# Changes to a nanobody directed at RsfS

The target is the ribosomal silencing factor RsfS from an Erysipelotrichaceae bacterium.

Target sequence: MQNQQLLIKQVLSDKKATDIVVFDFKGGLFIHETMIVASVNNTRLLDAISDYVMDALEAKDYPIHHVEGDAECGWILIDTPEILIHLFLEDSRAFYQLDQLWADKKVETYVD

Starting nanobody, numbered sequentially along the chain: QVQLVESGGGLVQPGGSLRLSCAASGFTFSSYIMSWVRQAPGEGFEWVSSINTNGDTRDGDSAKGRFTTSRDDAKNTLYLQMSNLQPEDTGVYYCATGPGPPSTYLFGSWGQGTQVTVSS

This is the structural model for those sequences.
Amino acid sequence: MQNQQLLIKQVLSDKKATDIVVFDFKGGLFIHETMIVASVNNTRLLDAISDYVMDALEAKDYPIHHVEGDAECGWILIDTPEILIHLFLEDSRAFYQLDQLWADKKVETYVD
Amino acid sequence: QVQLVESGGGLVQPGGSLRLSCAASGFTFSSYIMSWVRQAPGEGFEWVSSINTNGDTRDGDSAKGRFTTSRDDAKNTLYLQMSNLQPEDTGVYYCATGPGPPSTYLFGSWGQGTQVTVSS
């Protein structure tokens, strides 16, 4: 889990996603214990970053249940057994307000 | 206990209008993004619209240009104003707490639904 989480954060940062935030939901509302949320500047990059993340996970044999959403709607969800990854265009992230809704579960803002 | 109760459905002719309401209780309504979701007979759920805590809205493809979503935080009530209704709009309309698409990840509670029937 920690290695998987670090891998995801490094890929997102390396590919220029921004505002990478980690939420801890242990004992909370979701079956997943960890949520990672990141912003991406445009639809083409959003689509490409989702592929980079999935490729990195597969290269390390981390399972992926499914992918939902698309770059056109401004929100892509990558569902893994323990980590839920939300990739947003900035305006979609502001609209859906996940950061605000679960601010008390935020454990990290990833930099570098 | 979170409670969501939809009302305002009914039978309407094509081209008609309806206004749906969702009365909310048991949580801080003004702090939640709210959504409308519908289900036609024998089909899966379809996202209709969402409205965030600032009153900004996003609509699904089937709702664009015809439906208006609003909220009254003082009354703990979510609204869906529907116009130019067509037979394909027939279904059960639910209000739900949580973000819109993807619909698999609508979080929280759903109401019992209100039936909308558009008879040609």

All structures and binding effects described here come from computation rather than experiment.

## R58S and T104R

Changing R58 to serine and T104 to arginine gives a predicted loss. In the nanobody's CDR2, R58 forms a salt bridge with target D91, hydrogen-bonds to S92 and lies against F95, while T104 in CDR3 has no stable contact. The variant cannot be placed reliably on the target. Serine lacks arginine's reach and charge, a plausible cause, although T104R may contribute.

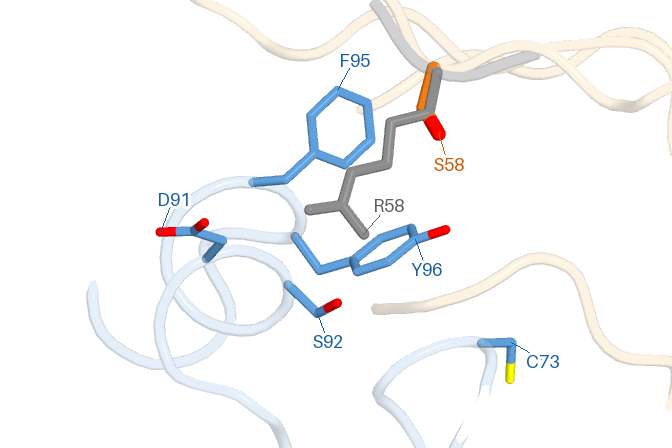
R58S beside target D91, S92 and F95, with the old side chain in gray, the new one in orange and target residues in blue. These views use one predicted model apiece and draw its polar contacts as dashes; only those that persist from model to model count as bonds in the text.

## I33Y and G100P

A large predicted loss follows from I33Y with G100P. The CDR1 residue I33 rests on target Y96, and G100 in CDR3 only grazes target W75 and Y96. No dependable complex emerges for the variant. Tyrosine may crowd the site, or proline may restrict the loop's backbone.

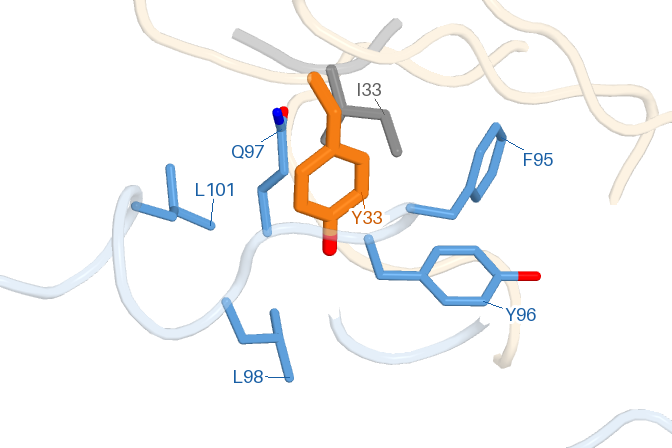
I33Y near target F95, Y96 and Q97.

## Y105R

Y105R leaves predicted binding essentially unchanged and is not kept. The CDR3 tyrosine lies against H66 and L84 on the target's strands, whereas arginine finds no lasting partner. The ring's contacts therefore seem to contribute little in this parent sequence.

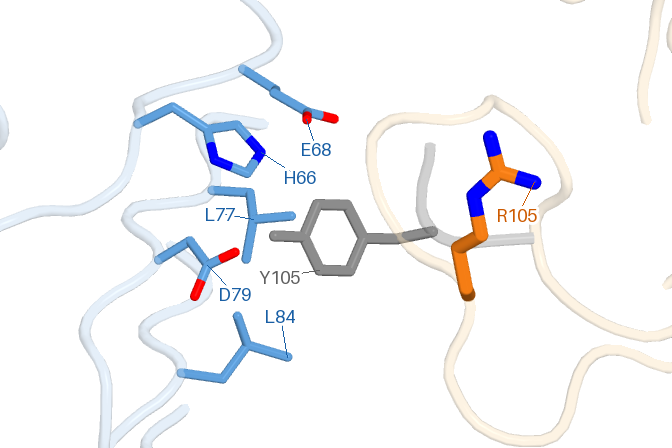
Y105R with target H66, D79 and L84.

## N52Y and T104N

Combining N52Y with T104N produces a large predicted loss. In CDR2, N52 hydrogen-bonds to the backbone of target F95 and fits against F95 and Q97. The variant's binding mode is uncertain. Since the nanobody's T104 has no regular contact, the likelier cause is a bulky ring replacing a compact amide close to the target backbone.

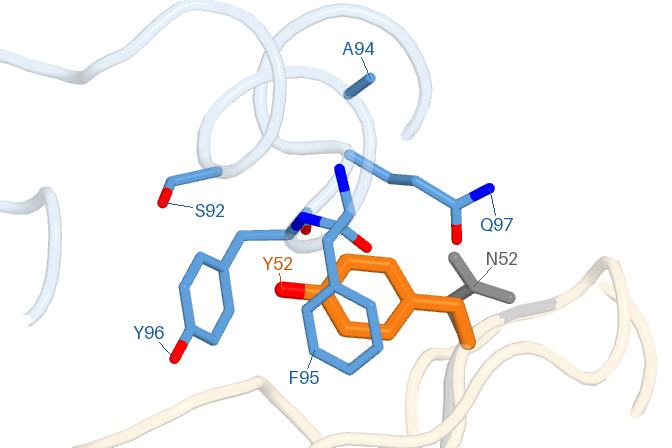
N52Y, laid onto the parent's pose, near target F95 and Q97.

## G108D

G108D brings a predicted gain, and this variant becomes the parent sequence. Neither glycine nor aspartate at this CDR3 position holds a contact with the target, but the rest of the loop changes partners. P99 moves from target W75 and Y96 to W102, P101 gains target F88, and P102 exchanges target E68 for Y96. Aspartate is less flexible than glycine and may act indirectly, by favoring a different loop conformation.

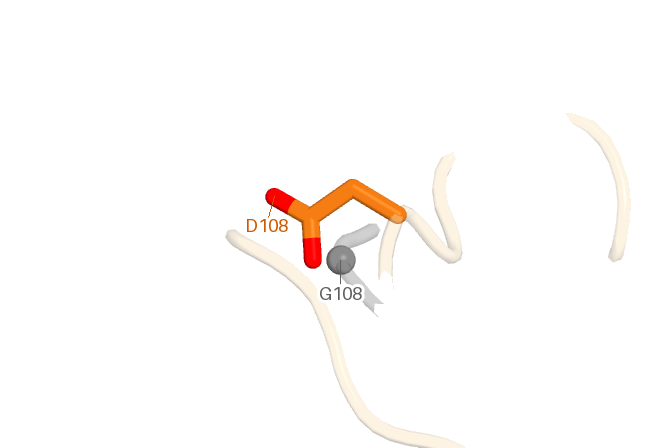
G108D, with the old binder laid onto the new pose and no target residue close enough to be drawn.

## Y105R in the G108D background

Introduced into the new parent sequence, Y105R gives a predicted loss. The tyrosine now contacts target H66 and L77 and hydrogen-bonds to D79. Arginine instead hydrogen-bonds to H66 and forms salt bridges with E68 and D79. Meanwhile, the nanobody's P99 returns to target W75 and Y96, and P101 leaves target F88. This partial reversal of the loop's rearrangement may outweigh the new charge pairs.

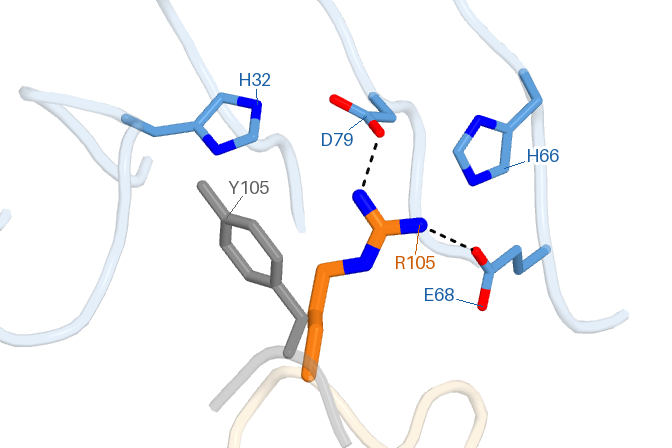
Y105R among target H66, E68 and D79, with the old binder laid onto the new pose.

## P101G

The change P101G is about neutral in the prediction, and proline is retained. In CDR3, P101 nestles against the target aromatics W75, F88 and Y96. Glycine merely brushes Y96, but the neighboring P102 picks up target W75, which may compensate.

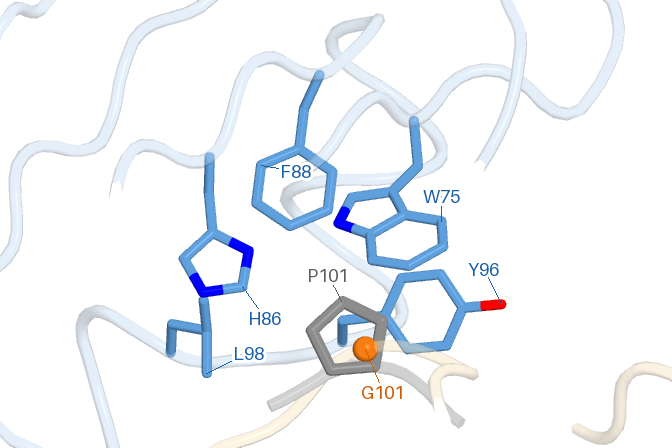
P101G facing target W75, F88 and Y96.

## I33L and F107L

Together, I33L and F107L yield a predicted gain, and both join G108D in the parent sequence. L33 keeps isoleucine's contact with target Y96 and also reaches F95, suggesting that leucine's shape better fits these adjacent helical aromatics. In CDR3, F107 lay against target W102 at the start, but by now neither it nor leucine has a persistent contact. The contacts point toward I33L, though neither change is tested alone.

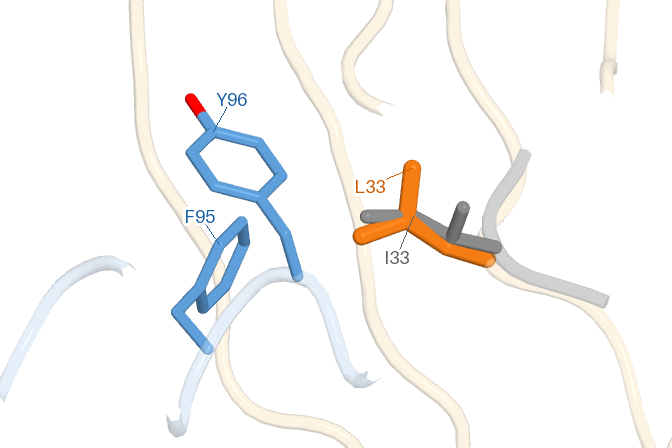
I33L next to target F95 and Y96.

## N52S and R58K

The variant carrying N52S and R58K shows a large predicted loss. In the parent, N52 bonds to the target's F95 backbone and R58 engages target D91 and S92; the variant has no trustworthy pose. Serine remains polar but is shorter, and lysine remains positive but lacks the flat guanidinium group. Exact geometry apparently matters at one or both positions.

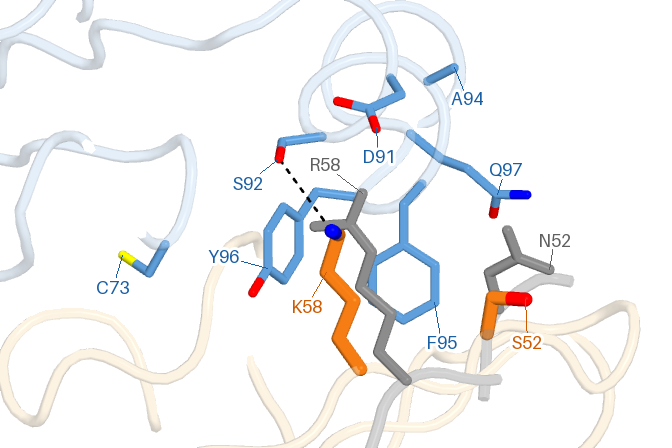
R58K and N52S with target D91, S92, F95 and Q97.

## P101T and T104I

Pairing P101T with T104I leads to a predicted loss. Threonine keeps proline's current contacts with target W75 and L98 and adds H86, but gives up F88 and Y96. Nanobody position 104 only skims target E68 either way. Further along the loop, Y105 loses target L77 and L106 loses target W75, so looser hydrophobic packing may be responsible, even though P102 gains W75.

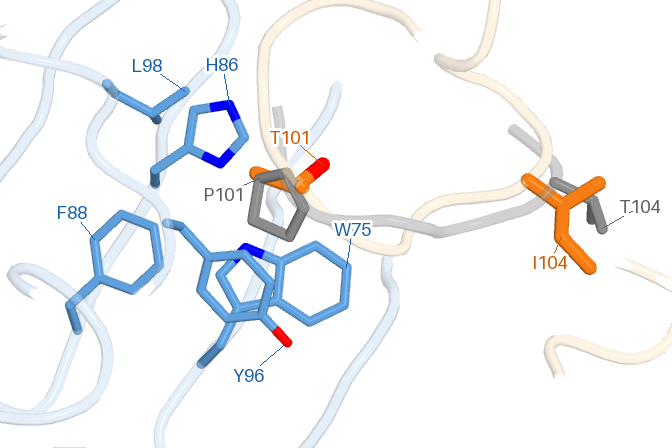
The P101T and T104I variant near target W75, H86, F88 and L98.

## P101R and Y105E

With P101R and Y105E, the predicted loss is large. R101 leaves the target's aromatic cluster for C73, and E105 loses target H66, L77 and D79, making only a glancing contact with F30. The nanobody shifts, breaking the hydrogen bonds from T53 to target Q100 and from the P99 backbone to target W102. Arginine may fit the cluster poorly, and glutamate may be repelled by target E68 and D79.

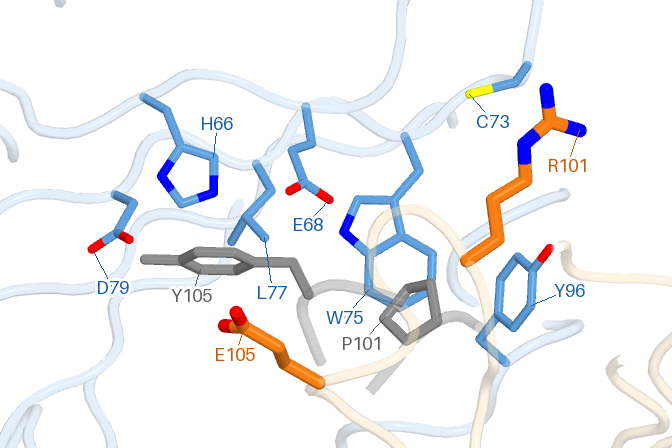
P101R and Y105E with target H66, C73, W75 and D79.

## T53R and P101Y

T53R with P101Y also causes a large predicted loss. In CDR2, R53 preserves the backbone hydrogen bond to target Q97 but lacks threonine's side-chain bonds to Q97 and Q100. Y101 contacts target C73, W75 and Y96 while losing F88 and L98, and the P99 backbone no longer bonds to target W102. Either larger side chain could be responsible.

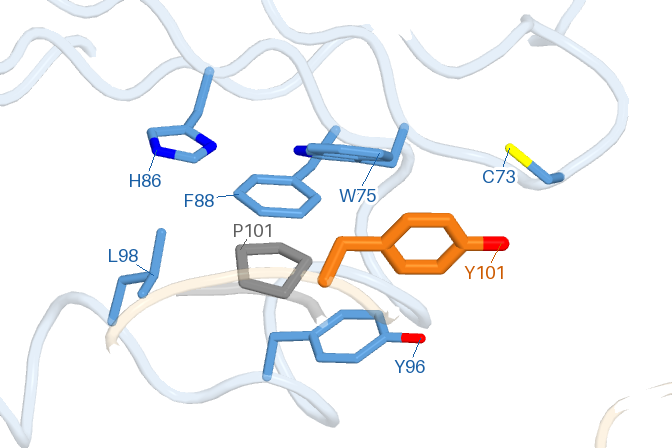
P101Y beside target C73, W75, F88 and Y96.

## T53V and R58Y

The prediction for T53V with R58Y is a large loss. No bound arrangement can be assigned with confidence, so only the old contacts offer an explanation. Valine resembles threonine in shape but has no hydroxyl for target Q97 and Q100, and tyrosine cannot reproduce the salt bridge to target D91.

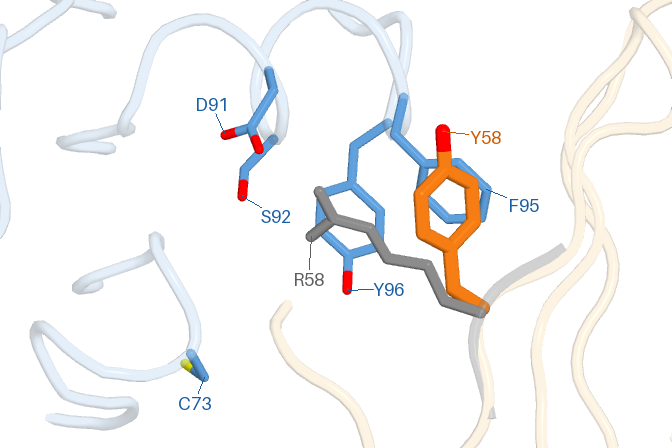
R58Y, laid onto the parent's pose, near target D91, S92 and F95.

## P101N

On its own, P101N produces a large predicted loss. Asparagine contacts target C73 in place of W75, F88, Y96 and L98. The pose shifts, and the nanobody's P99 abandons target F30 and W102 for W75 and Y96. Because glycine was tolerated in an earlier parent sequence, the difficulty may lie less in removing proline than in fitting a larger, polar group into this hydrophobic site.

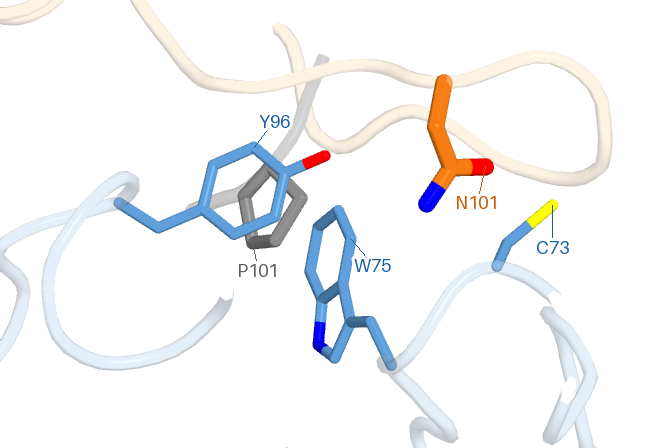
P101N with target C73, W75 and Y96, the old binder laid onto the new pose.

## S31T and L106M

S31T and L106M together make no appreciable difference to predicted binding and are not carried forward. Position 31 in CDR1 remains at the fringe of target L101. In CDR3, M106 keeps leucine's contacts with target W75 and L77 and extends to L84 and H86, but the wider reach brings no evident benefit.

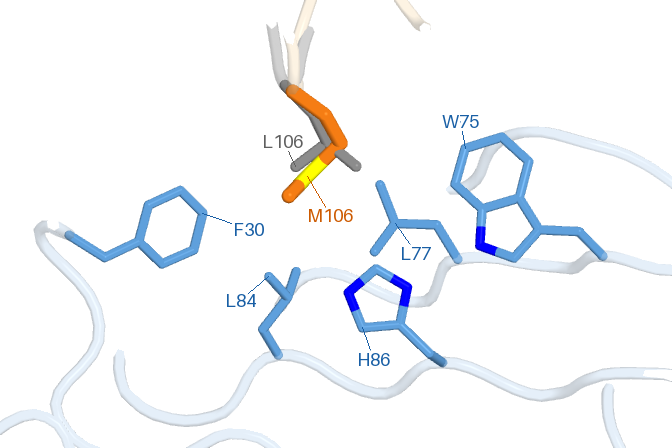
L106M against target W75, L77, L84 and H86.

## S31D and D56E

Predicted binding holds roughly level with S31D and D56E, so the parent sequence stands. Like serine, D31 scarcely meets target L101, and E56 in CDR2 leans on target F95 as aspartate does. The preserved contacts are consistent with some tolerance at both positions.

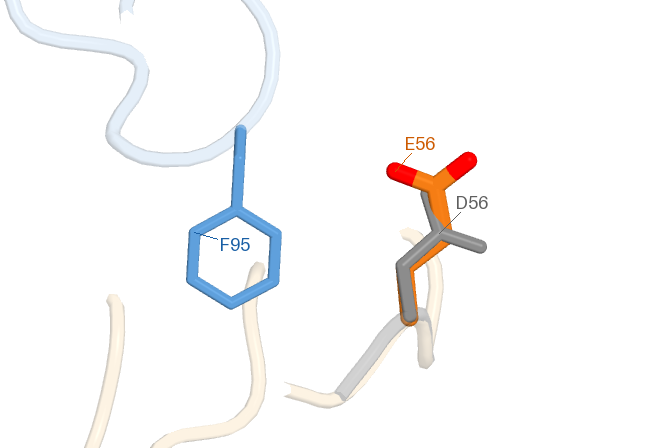
D56E alongside target F95.

## Y105R in the I33L, F107L and G108D background

Here Y105R gives neither a clear predicted gain nor a loss, and tyrosine stays. Arginine keeps contact with target H66 and replaces the hydrogen bond to D79 with a salt bridge. However, it leaves target L77, and the nanobody's S103 and L106 both lose target W75. The charge pair may roughly offset the lost packing.

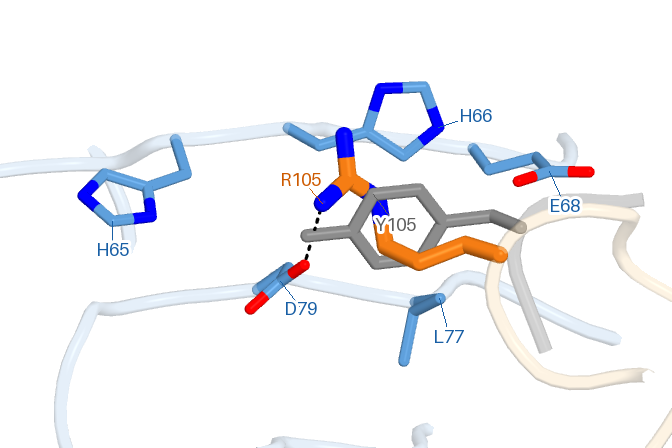
Y105R near target H66, L77 and D79.

## G100Y and Y105S

A predicted loss accompanies G100Y with Y105S. Y100 reaches target F25, M35 and L84, where glycine only grazed L98. S105 hydrogen-bonds to target H66 and E68 but gives up L77 and D79. Elsewhere, P101 loses target W75 and F88, and T53 loses its bond to target Q100. The new interactions appear not to repay those they displace.

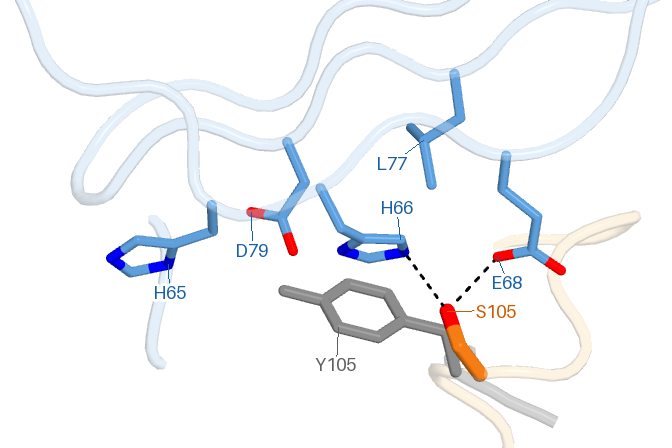
Y105S with target H66, E68, L77 and D79.

## The design with I33L, F107L and G108D

The best design overall carries I33L, F107L and G108D. It shows a large predicted gain over the starting nanobody, and its interface is modelled with confidence.

Final sequence: QVQLVESGGGLVQPGGSLRLSCAASGFTFSSYLMSWVRQAPGEGFEWVSSINTNGDTRDGDSAKGRFTTSRDDAKNTLYLQMSNLQPEDTGVYYCATGPGPPSTYLLDSWGQGTQVTVSS

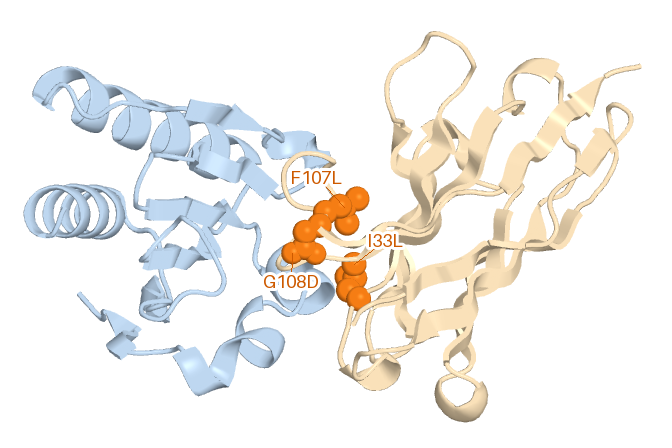
The whole final complex, with the target in pale blue, the nanobody in pale orange and side chains that differ from the start as orange spheres.

The predictions favor a binder with precise polar contacts to the target segment from D91 to Q100. These come from CDR2: asparagine at 52 for the target's F95 backbone, threonine at 53 for Q97 and Q100, and arginine at 58 for D91 and S92. Every variant altering these positions has a predicted loss, though each carries two changes. Nearby, an aliphatic residue at 33 suits the target aromatics, with leucine reaching both F95 and Y96.

In CDR3, the favored arrangement places P99 against target F30 and W102, a compact P101 among target W75, F88, Y96 and L98, and a hydrophobic residue at 106 against target W75 and L77. Aspartate at 108 seems to support this arrangement indirectly. Tyrosine at 105 combines packing with a hydrogen bond to target D79, and arginine never improves on it. The predictions argue against bulky or polar side chains at 101, and against adding contacts at the expense of the loop's existing fit to the target's aromatic surface.